The target is an NADH dehydrogenase from the sedge subfamily Cyperoideae, possibly just one domain of it. The site combines the face of a helix with neighboring strands and loops, and the binder is a 118-residue nanobody.

Target sequence: MAWRGNLSKGIKELRFLFCQTSPASSQTRDFVIKNYADLKTKNPKLPILIRECSGVEPQIWARYDMGVERCVRLDGLTAEQINAKLEEMAKAG

Starting nanobody: QVQLVQSGGGLVQAGGSLRLSCAASVRLGSIFFMGWYRQAPGKQRELVADIFDNGTINYADSGKGRFTISRDNAKNTVYLQMNRLKPEDTAVYYCHAVVLSRYGEEAWGQGTQVTVSS

Computed backbone of the complex, before any changes:
Amino acid sequence: MAWRGNLSKGIKELRFLFCQTSPASSQTRDFVIKNYADLKTKNPKLPILIRECSGVEPQIWARYDMGVERCVRLDGLTAEQINAKLEEMAKAG
Amino acid sequence: QVQLVQSGGGLVQAGGSLRLSCAASVRLGSIFFMGWYRQAPGKQRELVADIFDNGTINYADSGKGRFTISRDNAKNTVYLQMNRLKPEDTAVYYCHAVVLSRYGEEAWGQGTQVTVSS
């Protein structure tokens, strides 16, 4: 996953939002469980925030330069598709 | 603010064992996952093991089969049992936690030196 080492070149902060108990968030939780350590070790200075709110739809937020933010909704996506969305967000910077 | 206090570590001969401990200032039920990273001189910090609130455990390949992560909810403490230690395991070991909250809080322990002599 060569693009993962480049996340912090464009993205200044990454946030995952999901509900701990909602079935809609299970794939997002699975993605974090399997991938957080790799993202963290490859981008040690990048804040990766895991926010849990009851009832929230799963989503990723990226903050870029100049305060620009982008949201990608994750409901209905598999962990593999979530990975693809994160790659797109990494390249959008 | 979550505080993580580490204990354990030290000098051990190759083939020996150590148990690292990390006590959290909050109940473990409020933590999404906790784990251990390590950093050897001149190297990047790397995952050793982590344990999630649903019981899922990840081990890095370097310690797989030799290291065991566990938790004791009554003591708000996570443990790393390290067996059959090798000189390559020499590093500072850091406890890490990510809290279940709307703020996305994370914390790191102070670091514990582990030195494995040949």

All structures and binding changes here are computed by a model, with nothing measured at the bench. Numbering runs sequentially along each chain rather than by an antibody scheme. Mutations are always in the nanobody, and each mutant is compared with the template, meaning the best design so far.

The first mutant is Asn54Tyr in CDR2, where the asparagine only grazes the target's Arg29 and Ile33. It is predicted to bind far worse. The model cannot place the mutant with confidence, so the reason is a guess: a large ring may not fit at this edge.

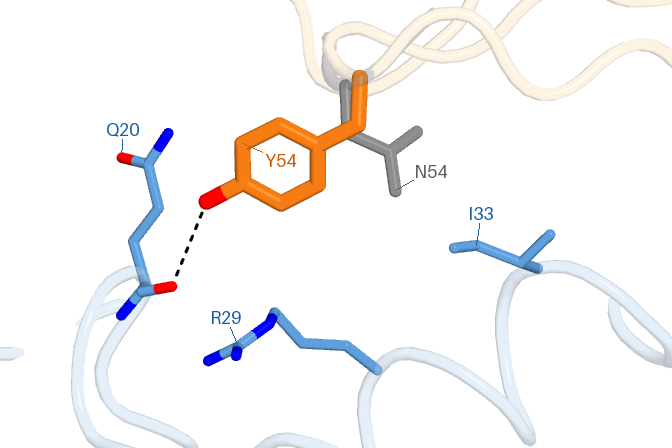
Asn54Tyr beside target Gln20, Arg29 and Ile33, with the old side chain in gray, the new one in orange and target residues in blue. Throughout, dashed lines are the polar contacts of just the one model drawn; the text follows the consensus of the predictions, so the two can differ.

Phe32Arg replaces a CDR1 ring that rests on the target's Phe18, Val32 and Ile50. The predicted effect is strongly negative, and no reliable pose emerges. A charged group is probably a poor match for this greasy patch.

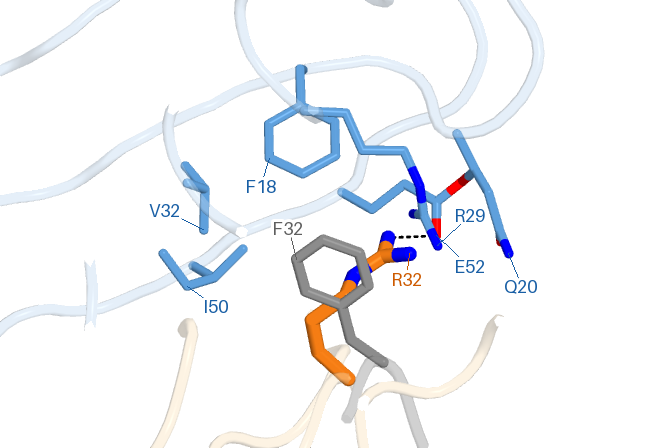
Phe32Arg among target Phe18, Arg29, Val32 and Ile50.

Tyr103Ile changes a CDR3 residue that only brushes target Arg51. Predicted binding is about the same, so the template stays. The isoleucine hydrogen-bonds to Arg51 through its backbone, and the nanobody's Val98 and Leu100 add contacts, to no net benefit. The ring seems dispensable.

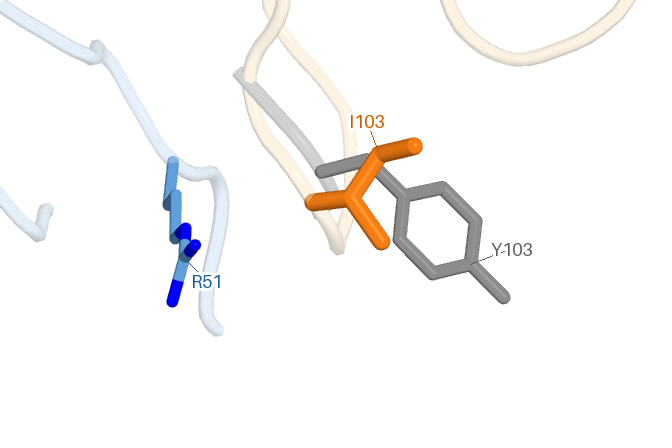
Tyr103Ile next to target Arg51.

Leu28Asp and Phe52Arg come together. Leu28 in CDR1 has no lasting contact, while Phe52 in CDR2 lies against target Ile33. The pair is predicted to bind better and becomes the template. Asp28 stays clear of the target and Arg52 hardly reaches Ile33, but the nanobody's Phe33 gains target Val32 and Ile33, and its Arg45 gains target Pro44. Other contacts, including a hydrogen bond from the nanobody's Asn58, disappear. The repacking may help, though neither mutation can be credited alone.

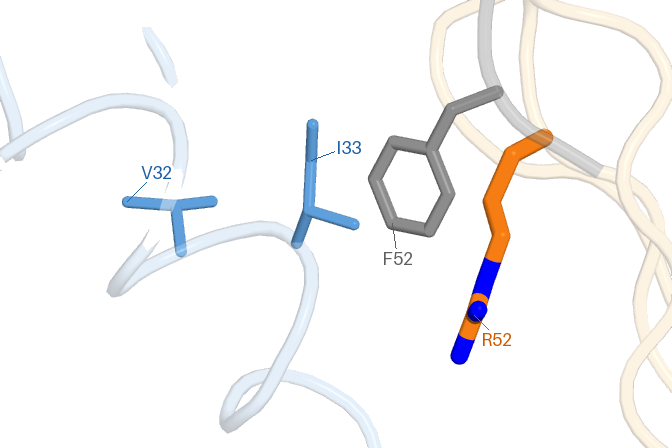
Phe52Arg near target Val32 and Ile33.

Phe32Val shrinks the ring that now sits on target Phe18 and Ile50. This mutant underperforms badly in silico and has no trustworthy pose. With both valine and arginine faring poorly, the position likely needs bulk as well as hydrophobicity.

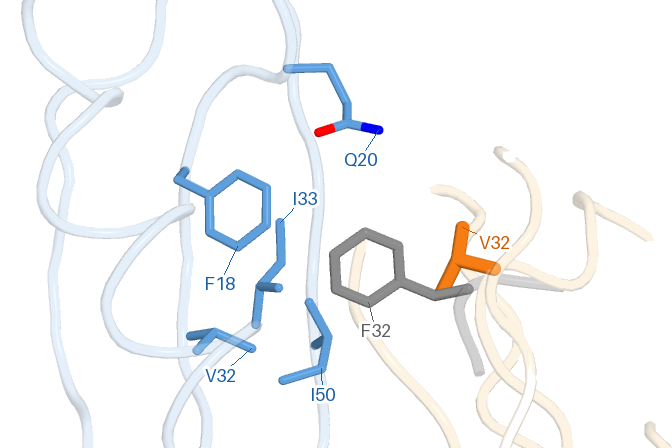
Phe32Val laid onto the template's pose, with target Phe18, Val32, Ile33 and Ile50.

Next are Asp53His and His96Met. Asp53 in CDR2 makes only glancing contact with target Gln20, whereas His96 in CDR3 packs against target Tyr36 and Lys40. Together they are predicted to destabilize the complex severely. The pose is too uncertain to interpret. Losing the histidine's polar ring is a plausible cause, but so is losing the aspartate.

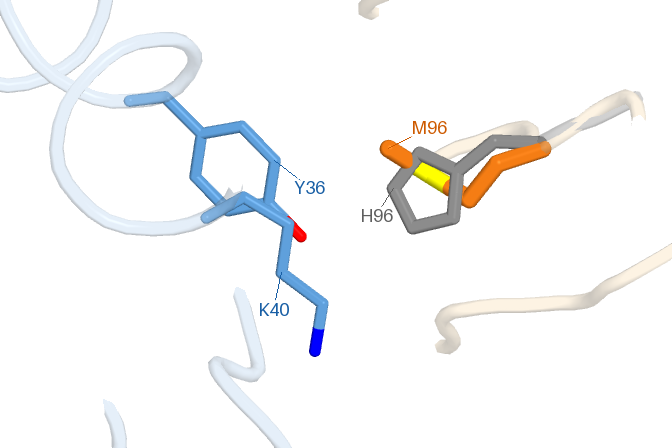
His96Met beside target Tyr36 and Lys40.

Gly104Leu adds a side chain where CDR3 skims the target strand at Leu49, Ile50 and Arg51. It is predicted to diminish binding sharply, with no convincing placement of the nanobody. Glycine may allow a close approach or a backbone turn that leucine cannot.

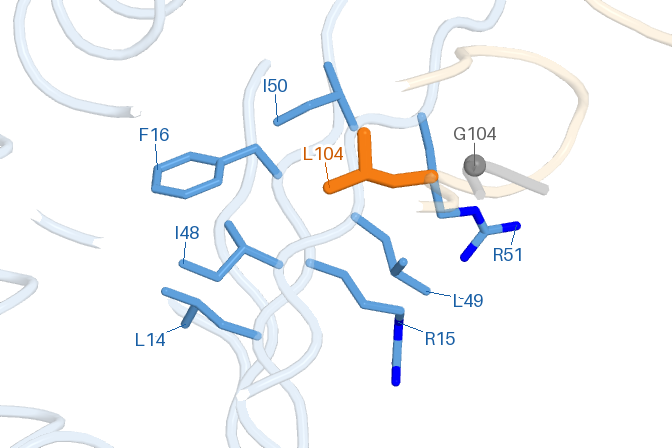
Gly104Leu laid onto the template's pose, with the target strand from Ile48 to Arg51.

Val98Leu and Leu100Phe enlarge two CDR3 residues. Val98 touches target Tyr36 and Ile50, and Leu100 touches target Phe18, Gln20, Ile50 and Glu52. The mutant is predicted to bind worse. Both new residues keep those partners, and Phe100 adds Arg51. However, the nanobody's Arg102 loses its backbone bond to Arg51, which its Tyr103 picks up, and its Glu106 leaves target Pro47. The extra bulk may nudge the loop out of position.

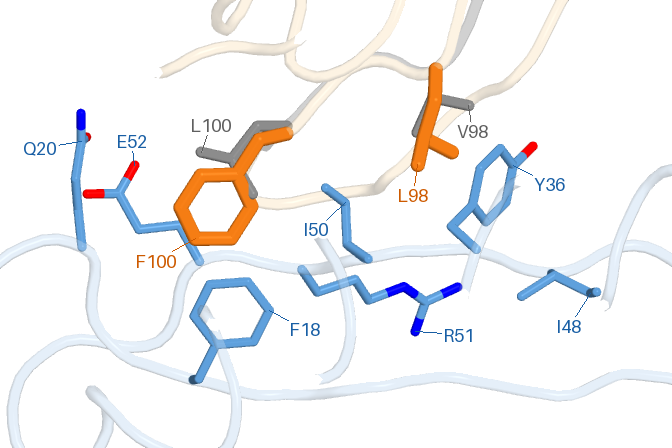
Leu100Phe and Val98Leu with target Phe18, Tyr36, Ile50, Arg51 and Glu52.

His96Leu is paired with Val99Phe. The histidine leans on target Tyr36 and Lys40, and the valine is at the fringe of target Ile50. The predicted effect is large and negative. Leu96 keeps Lys40 but loses Tyr36, Phe99 gains nothing, and both CDR1 phenylalanines change partners. This again suggests that histidine suits position 96, although the second mutation clouds the verdict.

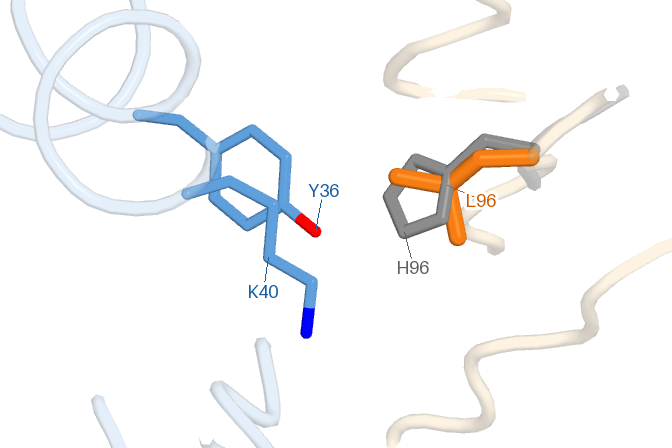
His96Leu beside target Tyr36 and Lys40.

Ser30Arg alters a CDR1 residue without a stable contact, while Arg52Phe restores the original ring where arginine just skirts target Ile33. The combination underperforms in silico. Phe52 packs on Ile33 again, and the repacking seen with Arg52 reverses. Arg30 also lands near the target's Arg29, so charge repulsion, the reversion or both could be responsible.

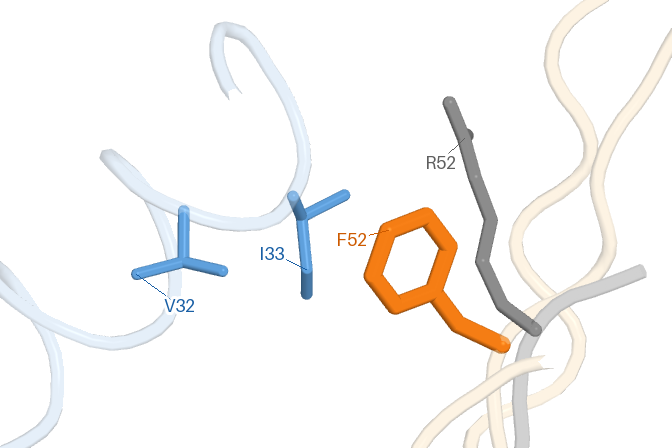
Arg52Phe near target Val32 and Ile33.

Phe33Ala removes the CDR1 ring covering target Val32, Ile33 and Tyr36. It is predicted to bind much worse, and the model finds no dependable pose. A methyl group presumably leaves too much of the helix face uncovered.

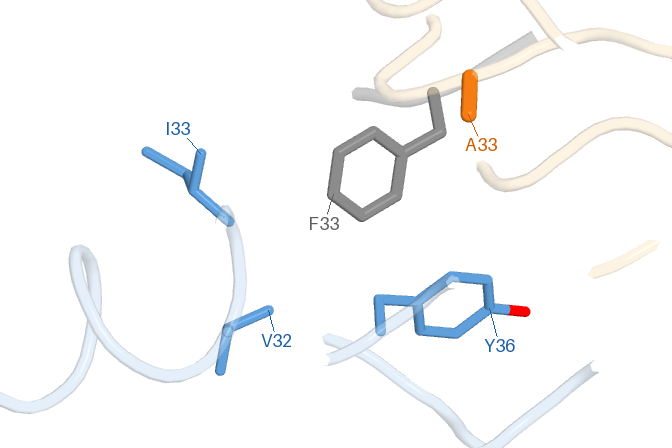
Phe33Ala facing target Val32, Ile33 and Tyr36.

Tyr103Ser revisits a residue in light contact with target Leu49 and Arg51. The predicted effect is neutral, and the template is kept. Serine makes the same faint contacts, further evidence that this side chain contributes little.

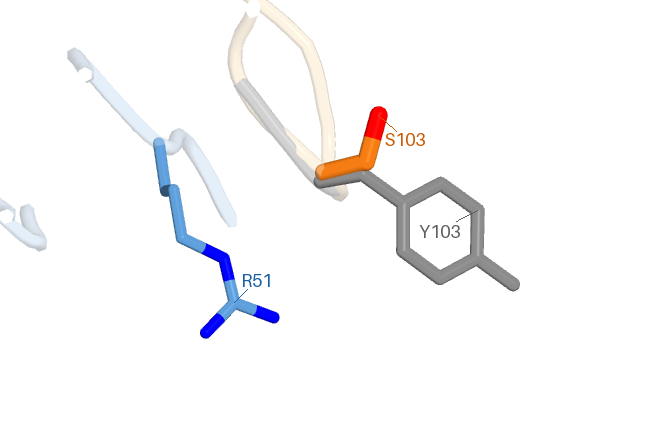
Tyr103Ser next to target Arg51.

Phe33Leu puts an aliphatic side chain in place of the ring on target Val32, Ile33 and Tyr36. It is predicted to destabilize the complex greatly. Leucine holds only Tyr36, and the nanobody's Phe32 and Leu100 both lose target Phe18. Taken with the alanine result, this suggests that the broad ring both covers the helix and positions its neighbors.

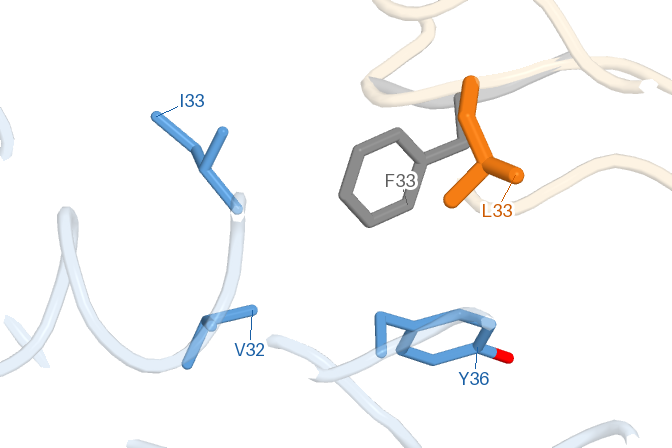
Phe33Leu facing target Val32, Ile33 and Tyr36.

Leu100Ile and Tyr103Asp are made together. Leu100 nestles among target Phe18, Gln20, Ile50 and Glu52, and Tyr103 grazes target Leu49 and Arg51. The mutant is predicted to boost binding and takes over as the template. Both residues keep the same partners, so the contacts do not explain the gain. Isoleucine may fit more snugly, or aspartate may benefit from Arg51's positive charge, though no salt bridge appears.

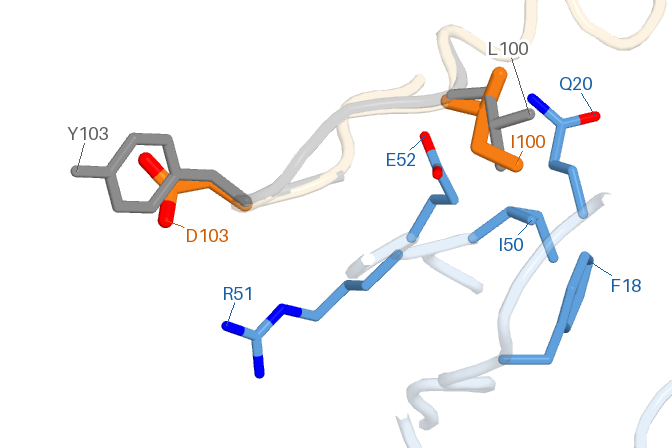
Leu100Ile and Tyr103Asp with target Phe18, Gln20, Ile50, Arg51 and Glu52.

Ser101Tyr and Glu106Met change two polar CDR3 residues. Ser101 pairs backbone to backbone with target Glu52. Glu106 forms a salt bridge with target Lys40 and hydrogen-bonds to target Tyr36 and the Ile48 backbone. Predicted binding is far worse. The pose shifts: Tyr101 bonds through its backbone to Arg51 instead, and Met106 merely packs on Tyr36, Ala37 and Lys40. Methionine cannot replace the carboxylate's polar network, a likely cost, though the tyrosine may share the blame.

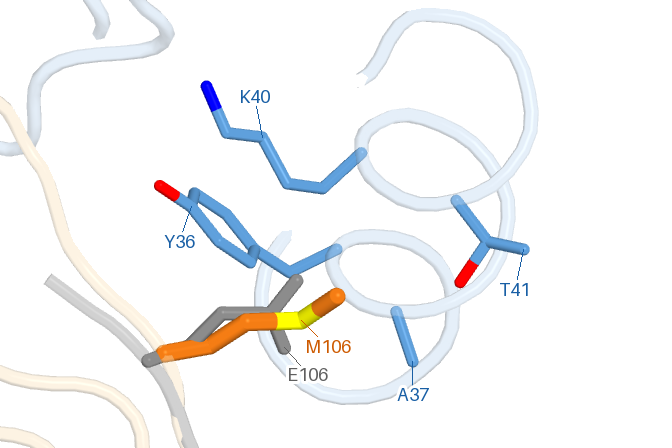
Glu106Met with the template laid onto the new pose, near target Tyr36, Ala37, Lys40 and Thr41.

Val98Ala trims the side chain lying against target Tyr36 and Ile50. It outperforms the template in silico and replaces it. Ala98 touches only Tyr36, while the nanobody's Phe32 gains target Val32 and Tyr36, and its Phe33 trades target Val32 and Ile33 for Ala37. The smaller residue probably lets CDR1 settle against the helix, which also fits the poorer result of the Leu98 double mutant.

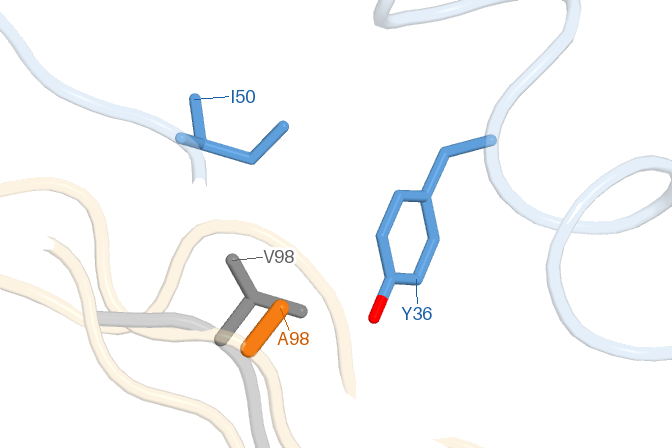
Val98Ala beside target Tyr36 and Ile50.

Phe32Val is now combined with Val99Leu. Here Phe32 spans target Val32, Ile33, Tyr36 and Ile50, and Val99 scarcely meets Ile50. The pair is predicted to diminish binding heavily. The new valine reaches only Ile33, Leu99 adds nothing, and the nanobody's Ile100, Glu106 and Trp108 each lose a contact. Since Phe32Val alone did so poorly earlier, the missing ring is the likelier cause.

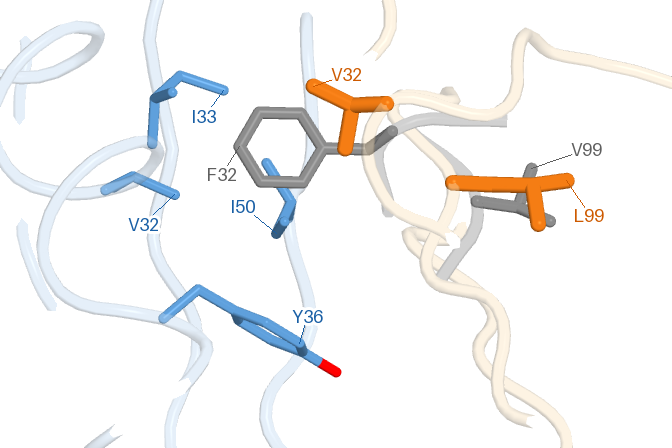
Phe32Val and Val99Leu with target Val32, Ile33, Tyr36 and Ile50.

His96Asp comes with Asp103Glu. His96 hydrogen-bonds to target Tyr36 and packs against it and Lys40, while Asp103 brushes target Leu49 and Arg51. The predicted effect is negative. Asp96 retains the hydrogen bond but not the packing, Glu103 makes a backbone bond to Arg51, and the nanobody's Tyr37 loses its bond to target Thr41. Given how tolerant position 103 has been, the lost histidine ring is the stronger suspect.

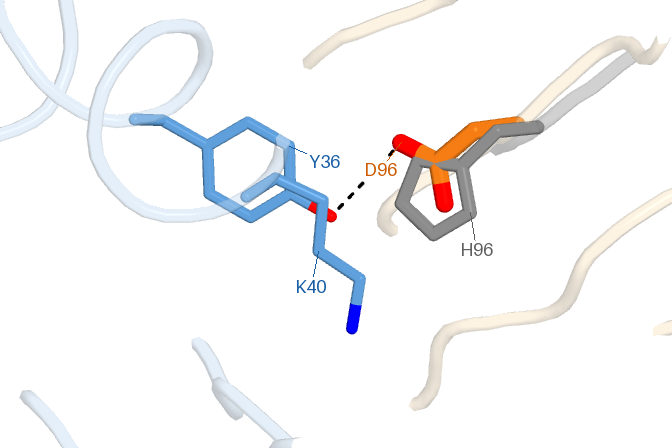
His96Asp beside target Tyr36 and Lys40.

The best design overall carries Leu28Asp, Phe52Arg, Val98Ala, Leu100Ile and Tyr103Asp. It is predicted to bind far better than the starting nanobody, and its modelled interface is confident.

Final nanobody: QVQLVQSGGGLVQAGGSLRLSCAASVRDGSIFFMGWYRQAPGKQRELVADIRDNGTINYADSGKGRFTISRDNAKNTVYLQMNRLKPEDTAVYYCHAAVISRDGEEAWGQGTQVTVSS

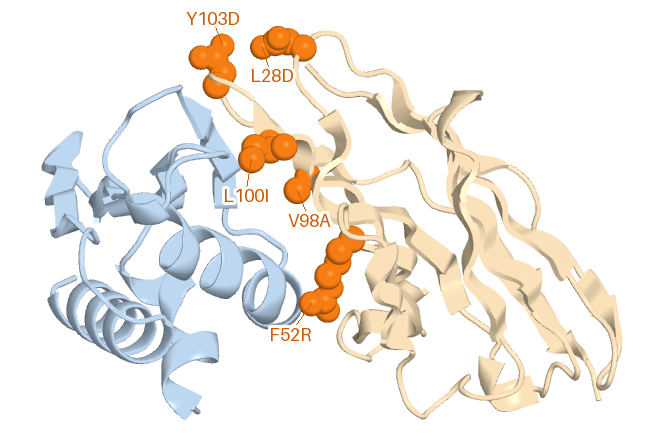
The final complex, with the target in pale blue, the nanobody in pale orange and side chains that differ from the start as orange spheres.

For this target, the predictions favor aromatic rings at nanobody positions 32 and 33, covering the target helix from Val32 to Ala37 and reaching Ile50. They favor a small residue at 98 and, less certainly, a medium-sized aliphatic one at 100, against target Phe18 and Ile50. Target Tyr36 and Lys40 appear best served by histidine at 96 and glutamate at 106, although both were only replaced in double mutants.

In the final model, the backbone of nanobody residues 101 and 102 bonds to the target strand from Ile50 to Glu52, and Arg52 bonds to the backbone of target Ile33. The framework's Tyr37 and Trp108 hold target Thr41 and Pro44, respectively. Position 103 accepts varied side chains, while glycine at 104 and asparagine at 54 are worth keeping despite their faint contacts. The predictions argue against shrinking the CDR1 rings, adding bulk to CDR3, swapping its polar anchors for hydrophobic residues and, more tentatively, placing positive charge near target Arg29.